# Mutations in a nanobody directed at a cyanobacterial glutaredoxin

The target is glutaredoxin from Cyanophyceae: MKITVVKKMKADGTLCRKSANVIDDLNRLGLVDQIDEFVVAEEHEPTSQGIALALKHNVDAAPFFIVEEGDSTRVYTTYFLFLKEIFNQEVSEDDEIAEIMAQNPDLSFI

The starting nanobody, numbered sequentially rather than by an antibody scheme, is: EVQLVESGGGLVQAGDSLRLSCTASGRISSKASVAWFRQAPGKEREFVSVINLITDTRDYADSVRGRFSISADSAKNTVYLQMNSLKPEDTAVYYCAVSNNTRIVGRIDESDVDHWGQGTQVTVSS

This is the structural model for those sequences.
């Protein structure tokens, strides 16, 4: 199983807030050793590896997570879903729902 | 096996700029820290700068802060040290260093270094 984290970088060479928060959380959970590769999506650099991966997988936001296992590839755009499914982390239902609602604003009436 | 090759050193005058490059023969891990150290004649080798490739955070020795900047180009497997406003006290052999210790979040010590380059001479004349 190969796990790639695509992180978004601002023009000044620092991570965007959401990407930095995910990296900090992975460090806090001790999961960095289980990530195979970190790839940068530079906001204004169309040749960056992270932009190429976003286009390949039809993803319009970062961070996102690519999980390859044998011939299958799964792409997660929701960090807490990635944690729950890949690492069996206990994720608060409130945190998972909040992340899903942030990604899908039309669901806010539920 | 990873081999590190520094380039871009030379003789310059005070106030000049130089850019050092560190290129690896094998792929530098996207989880590595890459640092520059320097050693002036008769002095101990000292930390100059580091970039952590997990967090993309950077740090600098106080003596170079604001004048030097570190950056990485993963497509070229290369790390750069841009040195501006050079002073005679910057004269040293500059070494590239890589640490694969994923638990390091900031400045690395020499004991954490897995791979050293052979060094490149920088000489700043007054």

All structures and effects described here are computational predictions, and binding has not been measured.

1. The mutant S33N+D56F+T102S alters all three CDRs of the starting design, the initial reference. Ser33 has no steady contact, Asp56 forms a salt bridge with target Lys7 and packs against Met9 and Leu15, and Thr102 hydrogen-bonds to target Asp33. The modelled interface is essentially unchanged, so the reference stays. Asn33 remains unengaged, Ser102 keeps the hydrogen bond, and Phe56 lies against target Lys7, Met9, Leu15 and Val40. Nonpolar packing may compensate for the lost salt bridge.

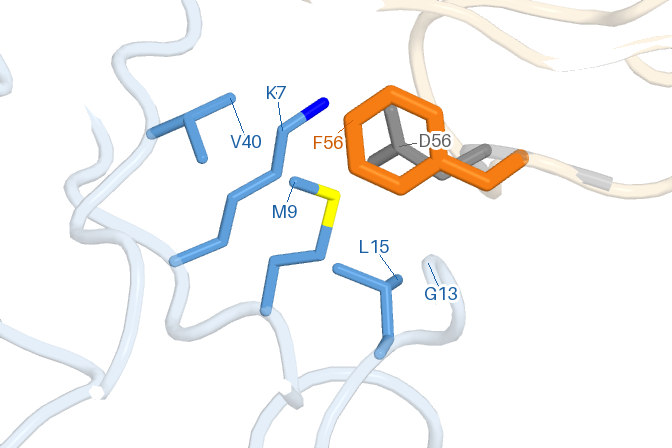
D56F is shown with target Lys7, Met9, Leu15 and Val40 (old side chain gray, new orange, target residues blue). The close-ups each come from a single predicted structure, whose polar contacts are dashed; the text counts only contacts that most of the models share.

2. In T55S+T57R+I104V, the outgoing Thr55 of CDR2 only grazes target Lys7, Leu15, Ile23 and Asn27, while Thr57 and CDR3's Ile104 make no lasting contact. The modelled interface improves, and this mutant becomes the reference. Ser55 stays peripheral, but Arg57 forms a salt bridge with target Asp24, and Val104 packs against target Asn27 and Val32. Either new attachment to this helical region could explain the gain.

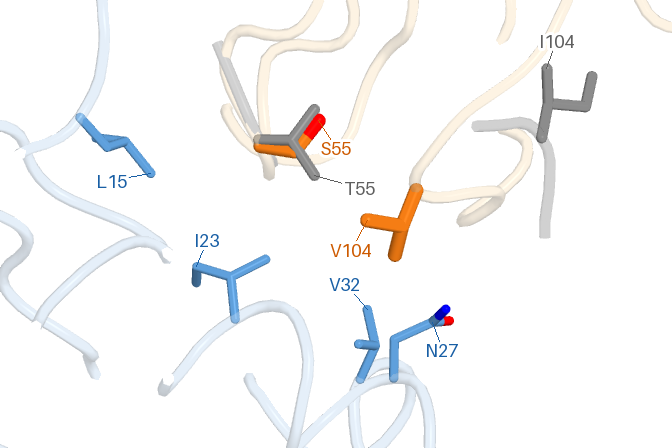
T55S and I104V are shown with target Leu15, Ile23, Asn27 and Val32.

3. S30M+I54V+R58N changes CDR1's Ser30, which rests on target Phe38 and hydrogen-bonds to its backbone. It also replaces Ile54, which packs against target Ile23 and Phe38 and bonds through its backbone to Lys7, and Arg58, which brushes the target's Asp12–Thr14 stretch. The modelled interface deteriorates sharply, leaving no reliable pose. Losing the serine hydroxyl or shortening the isoleucine could each loosen the hold around Phe38.

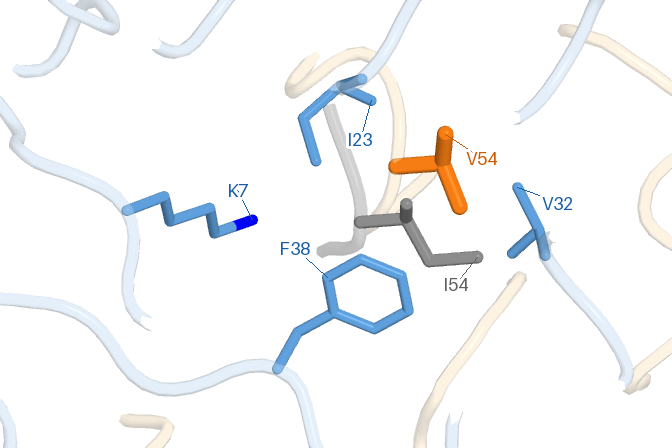
I54V is shown with target Lys7, Ile23, Val32 and Phe38.

4. R27Q+I54L+R57S replaces Arg27 of CDR1 and Arg57, which form salt bridges with target Glu37 and Asp24 respectively, and reshapes Ile54 beside target Phe38. A large deterioration follows, and the modelled nanobody has no dependable placement. Neutral side chains cannot preserve the charge pairing, and leucine's different branching may fit less well.

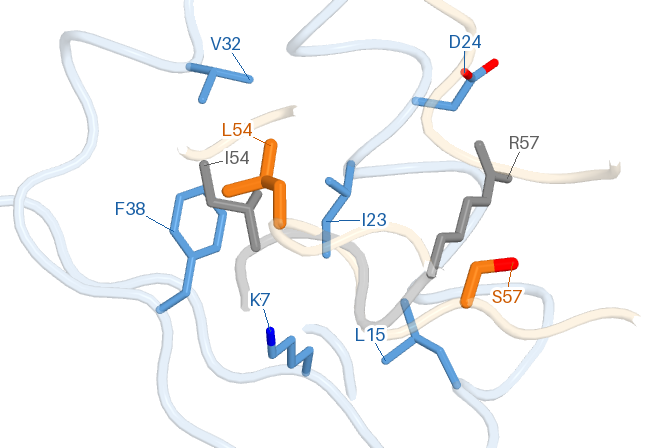
I54L and R57S are shown with target Lys7, Ile23, Asp24 and Phe38.

5. D56Y+R57I exchanges the CDR2 residues paired with target Lys7 and Asp24. The modelled interface holds about level, and the reference is retained. Tyr56 packs against target Lys7, Met9, Leu15 and Val40, whereas Ile57 finds no steady partner. These salt bridges are therefore dispensable here, perhaps because the ring's packing offsets their loss.

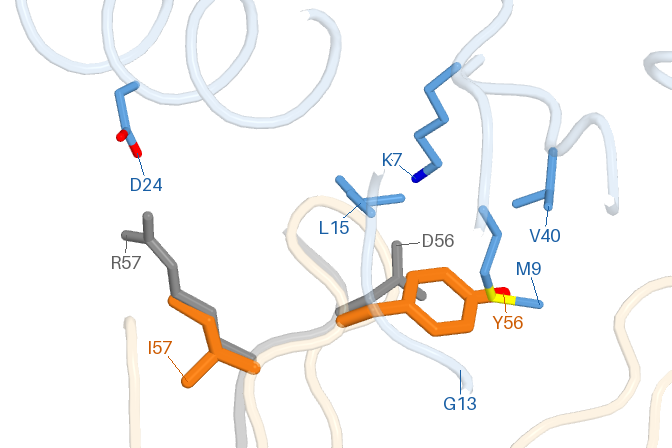
D56Y and R57I are shown with target Lys7, Met9, Leu15, Asp24 and Val40.

6. D56G+T102Y removes the side chain that meets target Lys7, Met9 and Leu15, and puts a ring in place of the threonine bonded to target Asp33. The modelled interface deteriorates severely, and no pose is predicted with confidence. Glycine offers nothing in exchange for the lost contacts, and tyrosine may be too large for position 102.

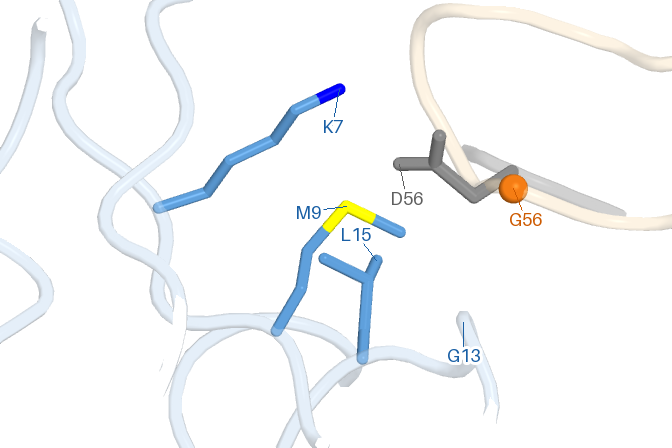
D56G is shown with target Lys7, Met9, Gly13 and Leu15.

7. R27K+I54G+D56N alters the partners of target Glu37, Phe38 and Lys7, respectively. The result is a much poorer modelled interface with an uncertain orientation. Lysine keeps the positive charge, but glycine removes the packing at position 54 and asparagine neutralizes position 56, so the deterioration has several plausible sources.

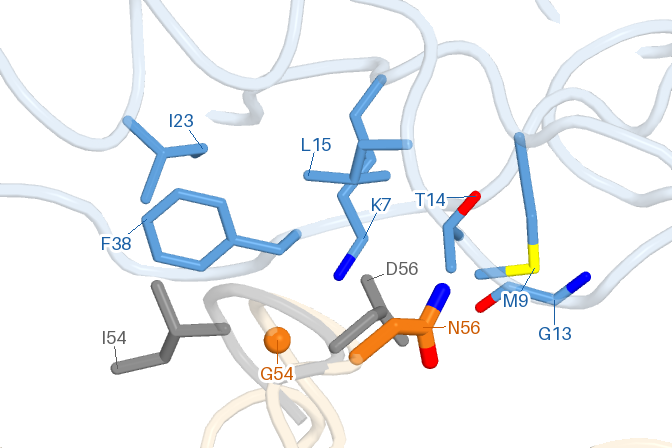
I54G and D56N, laid onto the reference pose, are shown with target Lys7, Met9, Ile23 and Phe38.

8. R27T+I54M again changes the arginine paired with target Glu37 and the isoleucine against target Ile23 and Phe38. Here the modelled interface deteriorates greatly, and no convincing pose emerges. Threonine cannot form the salt bridge, and flexible methionine may be a poor substitute for a compact, branched side chain.

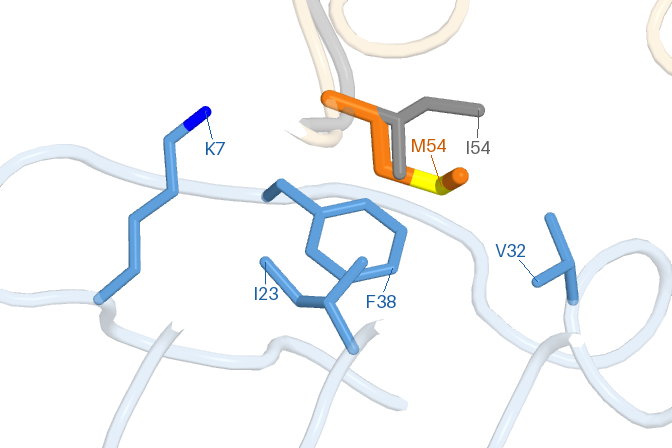
I54M is shown with target Lys7, Ile23, Val32 and Phe38.

9. S30I+S55L+D56N replaces the serine bonded to the target's Phe38 backbone, the serine skimming target Leu15 and Ile23, and the aspartate paired with target Lys7. Deterioration of the modelled interface is marked, with no trustworthy pose. Isoleucine lacks a hydroxyl, leucine may crowd position 55, and asparagine gives up charge without adding nonpolar surface.

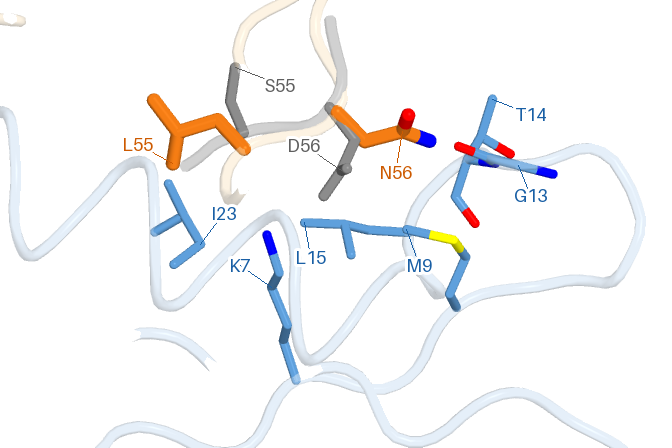
S55L and D56N, laid onto the reference pose, are shown with target Lys7, Met9, Leu15 and Ile23.

10. S30A+R57K makes conservative substitutions in the residues contacting target Phe38 and Asp24. The modelled interface deteriorates steeply and loses its defined pose. Because lysine retains the charge, and mutant 5 tolerates isoleucine at position 57, the missing Ser30 hydroxyl is the likelier cause, although it is not tested alone.

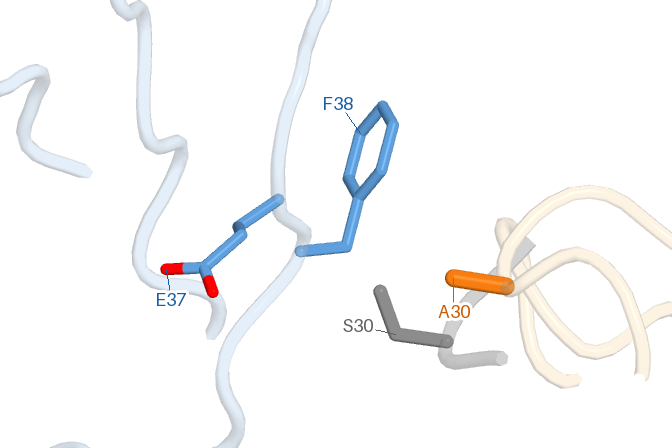
S30A is shown with target Glu37 and Phe38.

11. R27T+D56T+R57H substitutes the charged partners of target Glu37, Lys7 and Asp24. In the model, the interface deteriorates substantially and the nanobody's position is unresolved. These largely neutral replacements probably sacrifice the salt bridges without supplying the aromatic packing at position 56 seen in mutant 5.

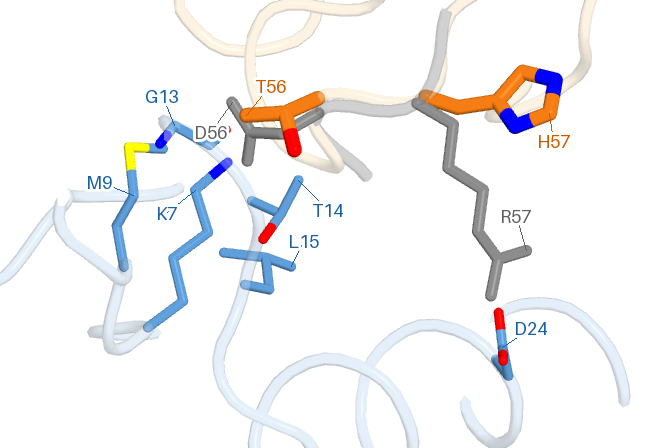
D56T and R57H, laid onto the reference pose, are shown with target Lys7, Met9, Leu15 and Asp24.

12. S55D+D56Y+R57Y rewrites the CDR2 stretch that skirts target Leu15 and Ile23 and pairs with Lys7 and Asp24. The modelled interface deteriorates considerably. The pose shifts, Asp55 lies close to target Asp24, Tyr56 packs only against target Met9 and Val40, and Tyr57 has no steady contact. Since mutant 5 tolerates Tyr56, repulsion between the aspartates is a reasonable explanation, though Tyr57 may contribute.

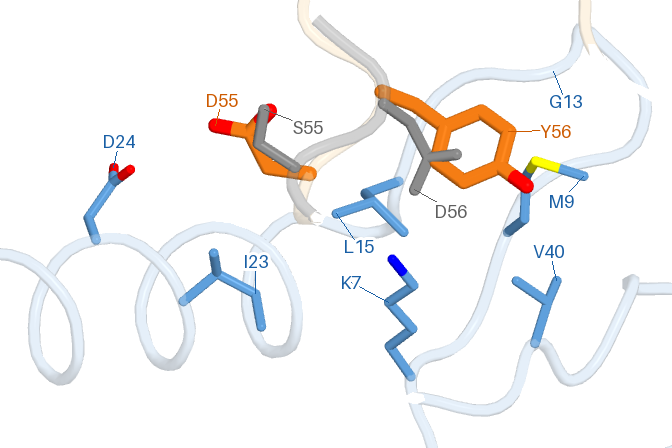
S55D and D56Y are shown with target Lys7, Met9, Leu15, Asp24 and Val40.

13. R27F+I54L+S55H changes the partner of target Glu37, the isoleucine against target Phe38 and the serine near target Leu15 and Ile23. No credible pose is found, and the modelled interface is far worse. Loss of the salt bridge, altered branching and added bulk at position 55 are all possible causes.

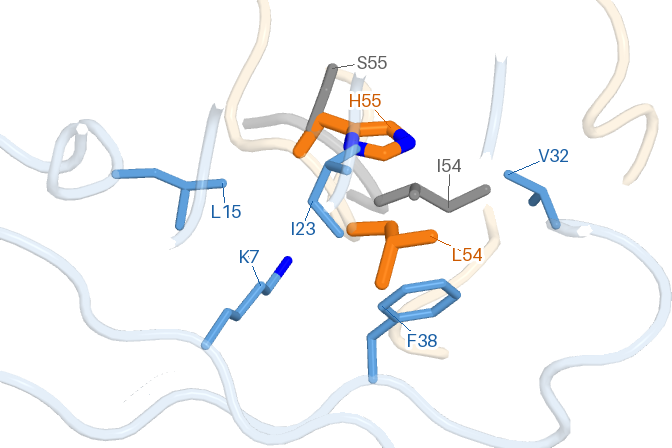
I54L and S55H, laid onto the reference pose, are shown with target Lys7, Leu15, Ile23 and Phe38.

14. S55I+T102K enlarges Ser55, at the edge of target Leu15 and Ile23, and Thr102, bonded to target Asp33. The modelled interface deteriorates heavily, without a settled pose. Lysine might in principle pair with Asp33, but either position may lack room for a larger side chain.

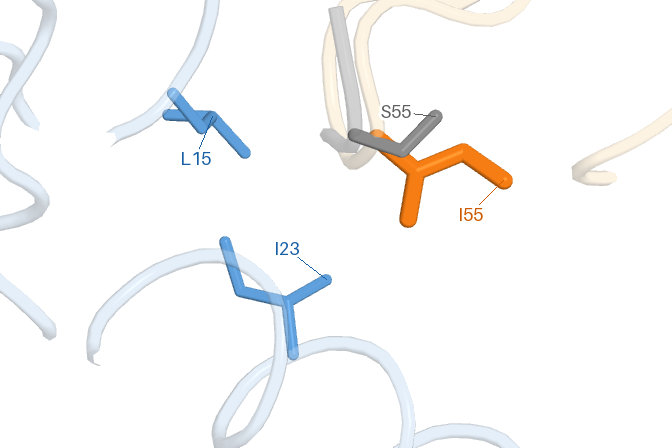
S55I is shown with target Leu15 and Ile23.

15. D56F+R58P replaces the aspartate paired with target Lys7 and the arginine lightly touching the target's Gly13 loop. The modelled interface improves greatly, making this mutant the reference. Phe56 packs against target Met9, Leu15 and Val40, Pro58 has no steady contact, and the nanobody's Thr102 gains packing against target Val32. The ring suits this nonpolar patch, and proline may stiffen CDR2. Mutant 1 carries Phe56 without a net gain, so the benefit may depend on Pro58 or other differences in background.

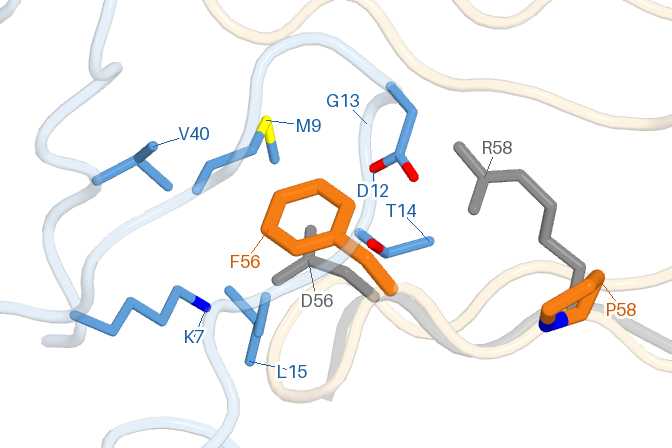
D56F and R58P are shown with target Lys7, Met9, Gly13, Leu15 and Val40.

16. N52S+V105S+I108V shortens residues in CDR2 and CDR3 that have no steady target contact. The modelled interface improves, and the mutations are carried into a new reference. The replacements make no steady contacts either, so direct interactions do not explain the gain; an effect on loop shape is possible.

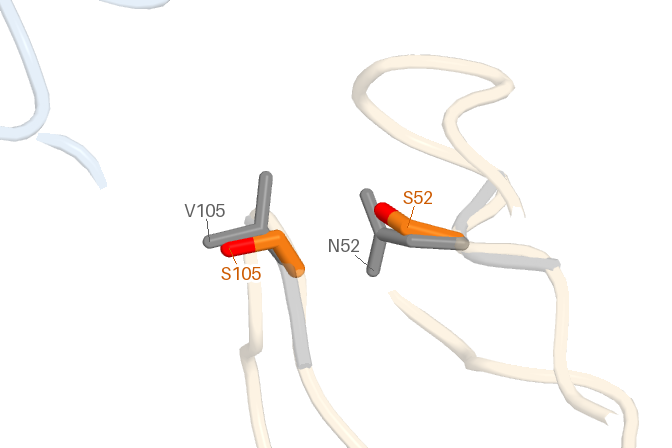
N52S and V105S are shown with no target residue close enough to be drawn.

17. S30Y+L53M changes the serine bonded to the target's Phe38 backbone and CDR2's Leu53, whose backbone bonds to target Lys7. The modelled interface deteriorates strongly, and the reference stands. Met53 preserves its backbone bond. Tyr30 packs against target Phe38 and Val39 and hydrogen-bonds to Gln49, but the bond to the Phe38 backbone is gone, and the new contacts apparently do not make up for it.

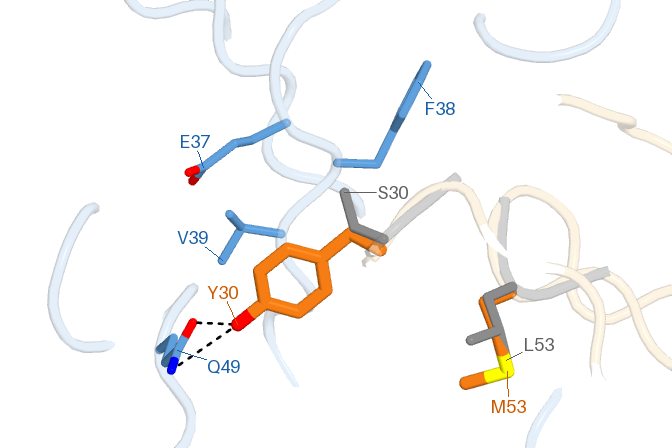
S30Y and L53M are shown with target Glu37, Phe38, Val39 and Gln49.

The best design is mutant 16, which carries N52S+T55S+D56F+T57R+R58P+I104V+V105S+I108V and has a confidently modelled interface, much improved over the start: EVQLVESGGGLVQAGDSLRLSCTASGRISSKASVAWFRQAPGKEREFVSVISLISFRPDYADSVRGRFSISADSAKNTVYLQMNSLKPEDTAVYYCAVSNNTRVSGRVDESDVDHWGQGTQVTVSS

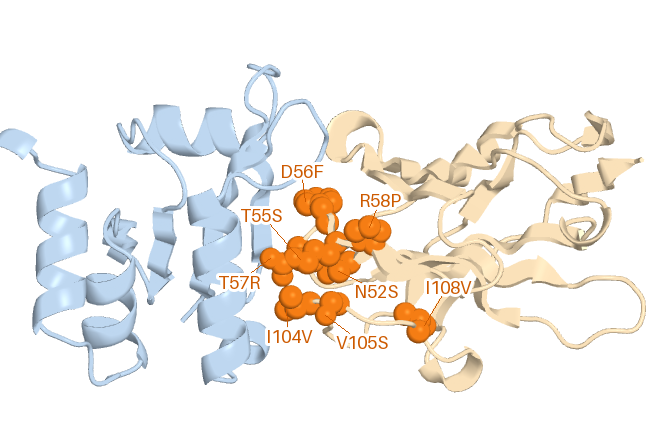
The final complex is shown with the target pale blue, the nanobody pale orange and side chains that differ from the start as orange spheres.

The predictions favor a binder that grips the target's strands around Phe38 and Lys7. In CDR1, this means Ser30 bonded to the Phe38 backbone, Arg27 paired with Glu37, and Lys31 packed on Phe38 while bonding to the backbone of Asp33 and Ile35. In CDR2, the backbone of positions 53 and 54 bonds to Lys7, and Ile54 packs against Ile23 and Phe38. Every mutant altering nanobody position 27, 30 or 54 deteriorates, although none changes one alone.

The models also favor an aromatic ring at position 56 over the target's Met9, Leu15 and Val40, best as phenylalanine accompanied by Pro58. Against the target's helices, they suit a small hydroxyl-bearing residue at 102 for Asp33 and valine at 104 for Ile23 and Asn27. Arg57 complements target Asp24 but appears replaceable when position 56 is aromatic. The predictions argue against bulky or acidic residues at 55, large residues at 102, and small neutral residues at 56. The framework's Asp73 remains close to the like-charged target Glu42, a possible liability that no mutant tests.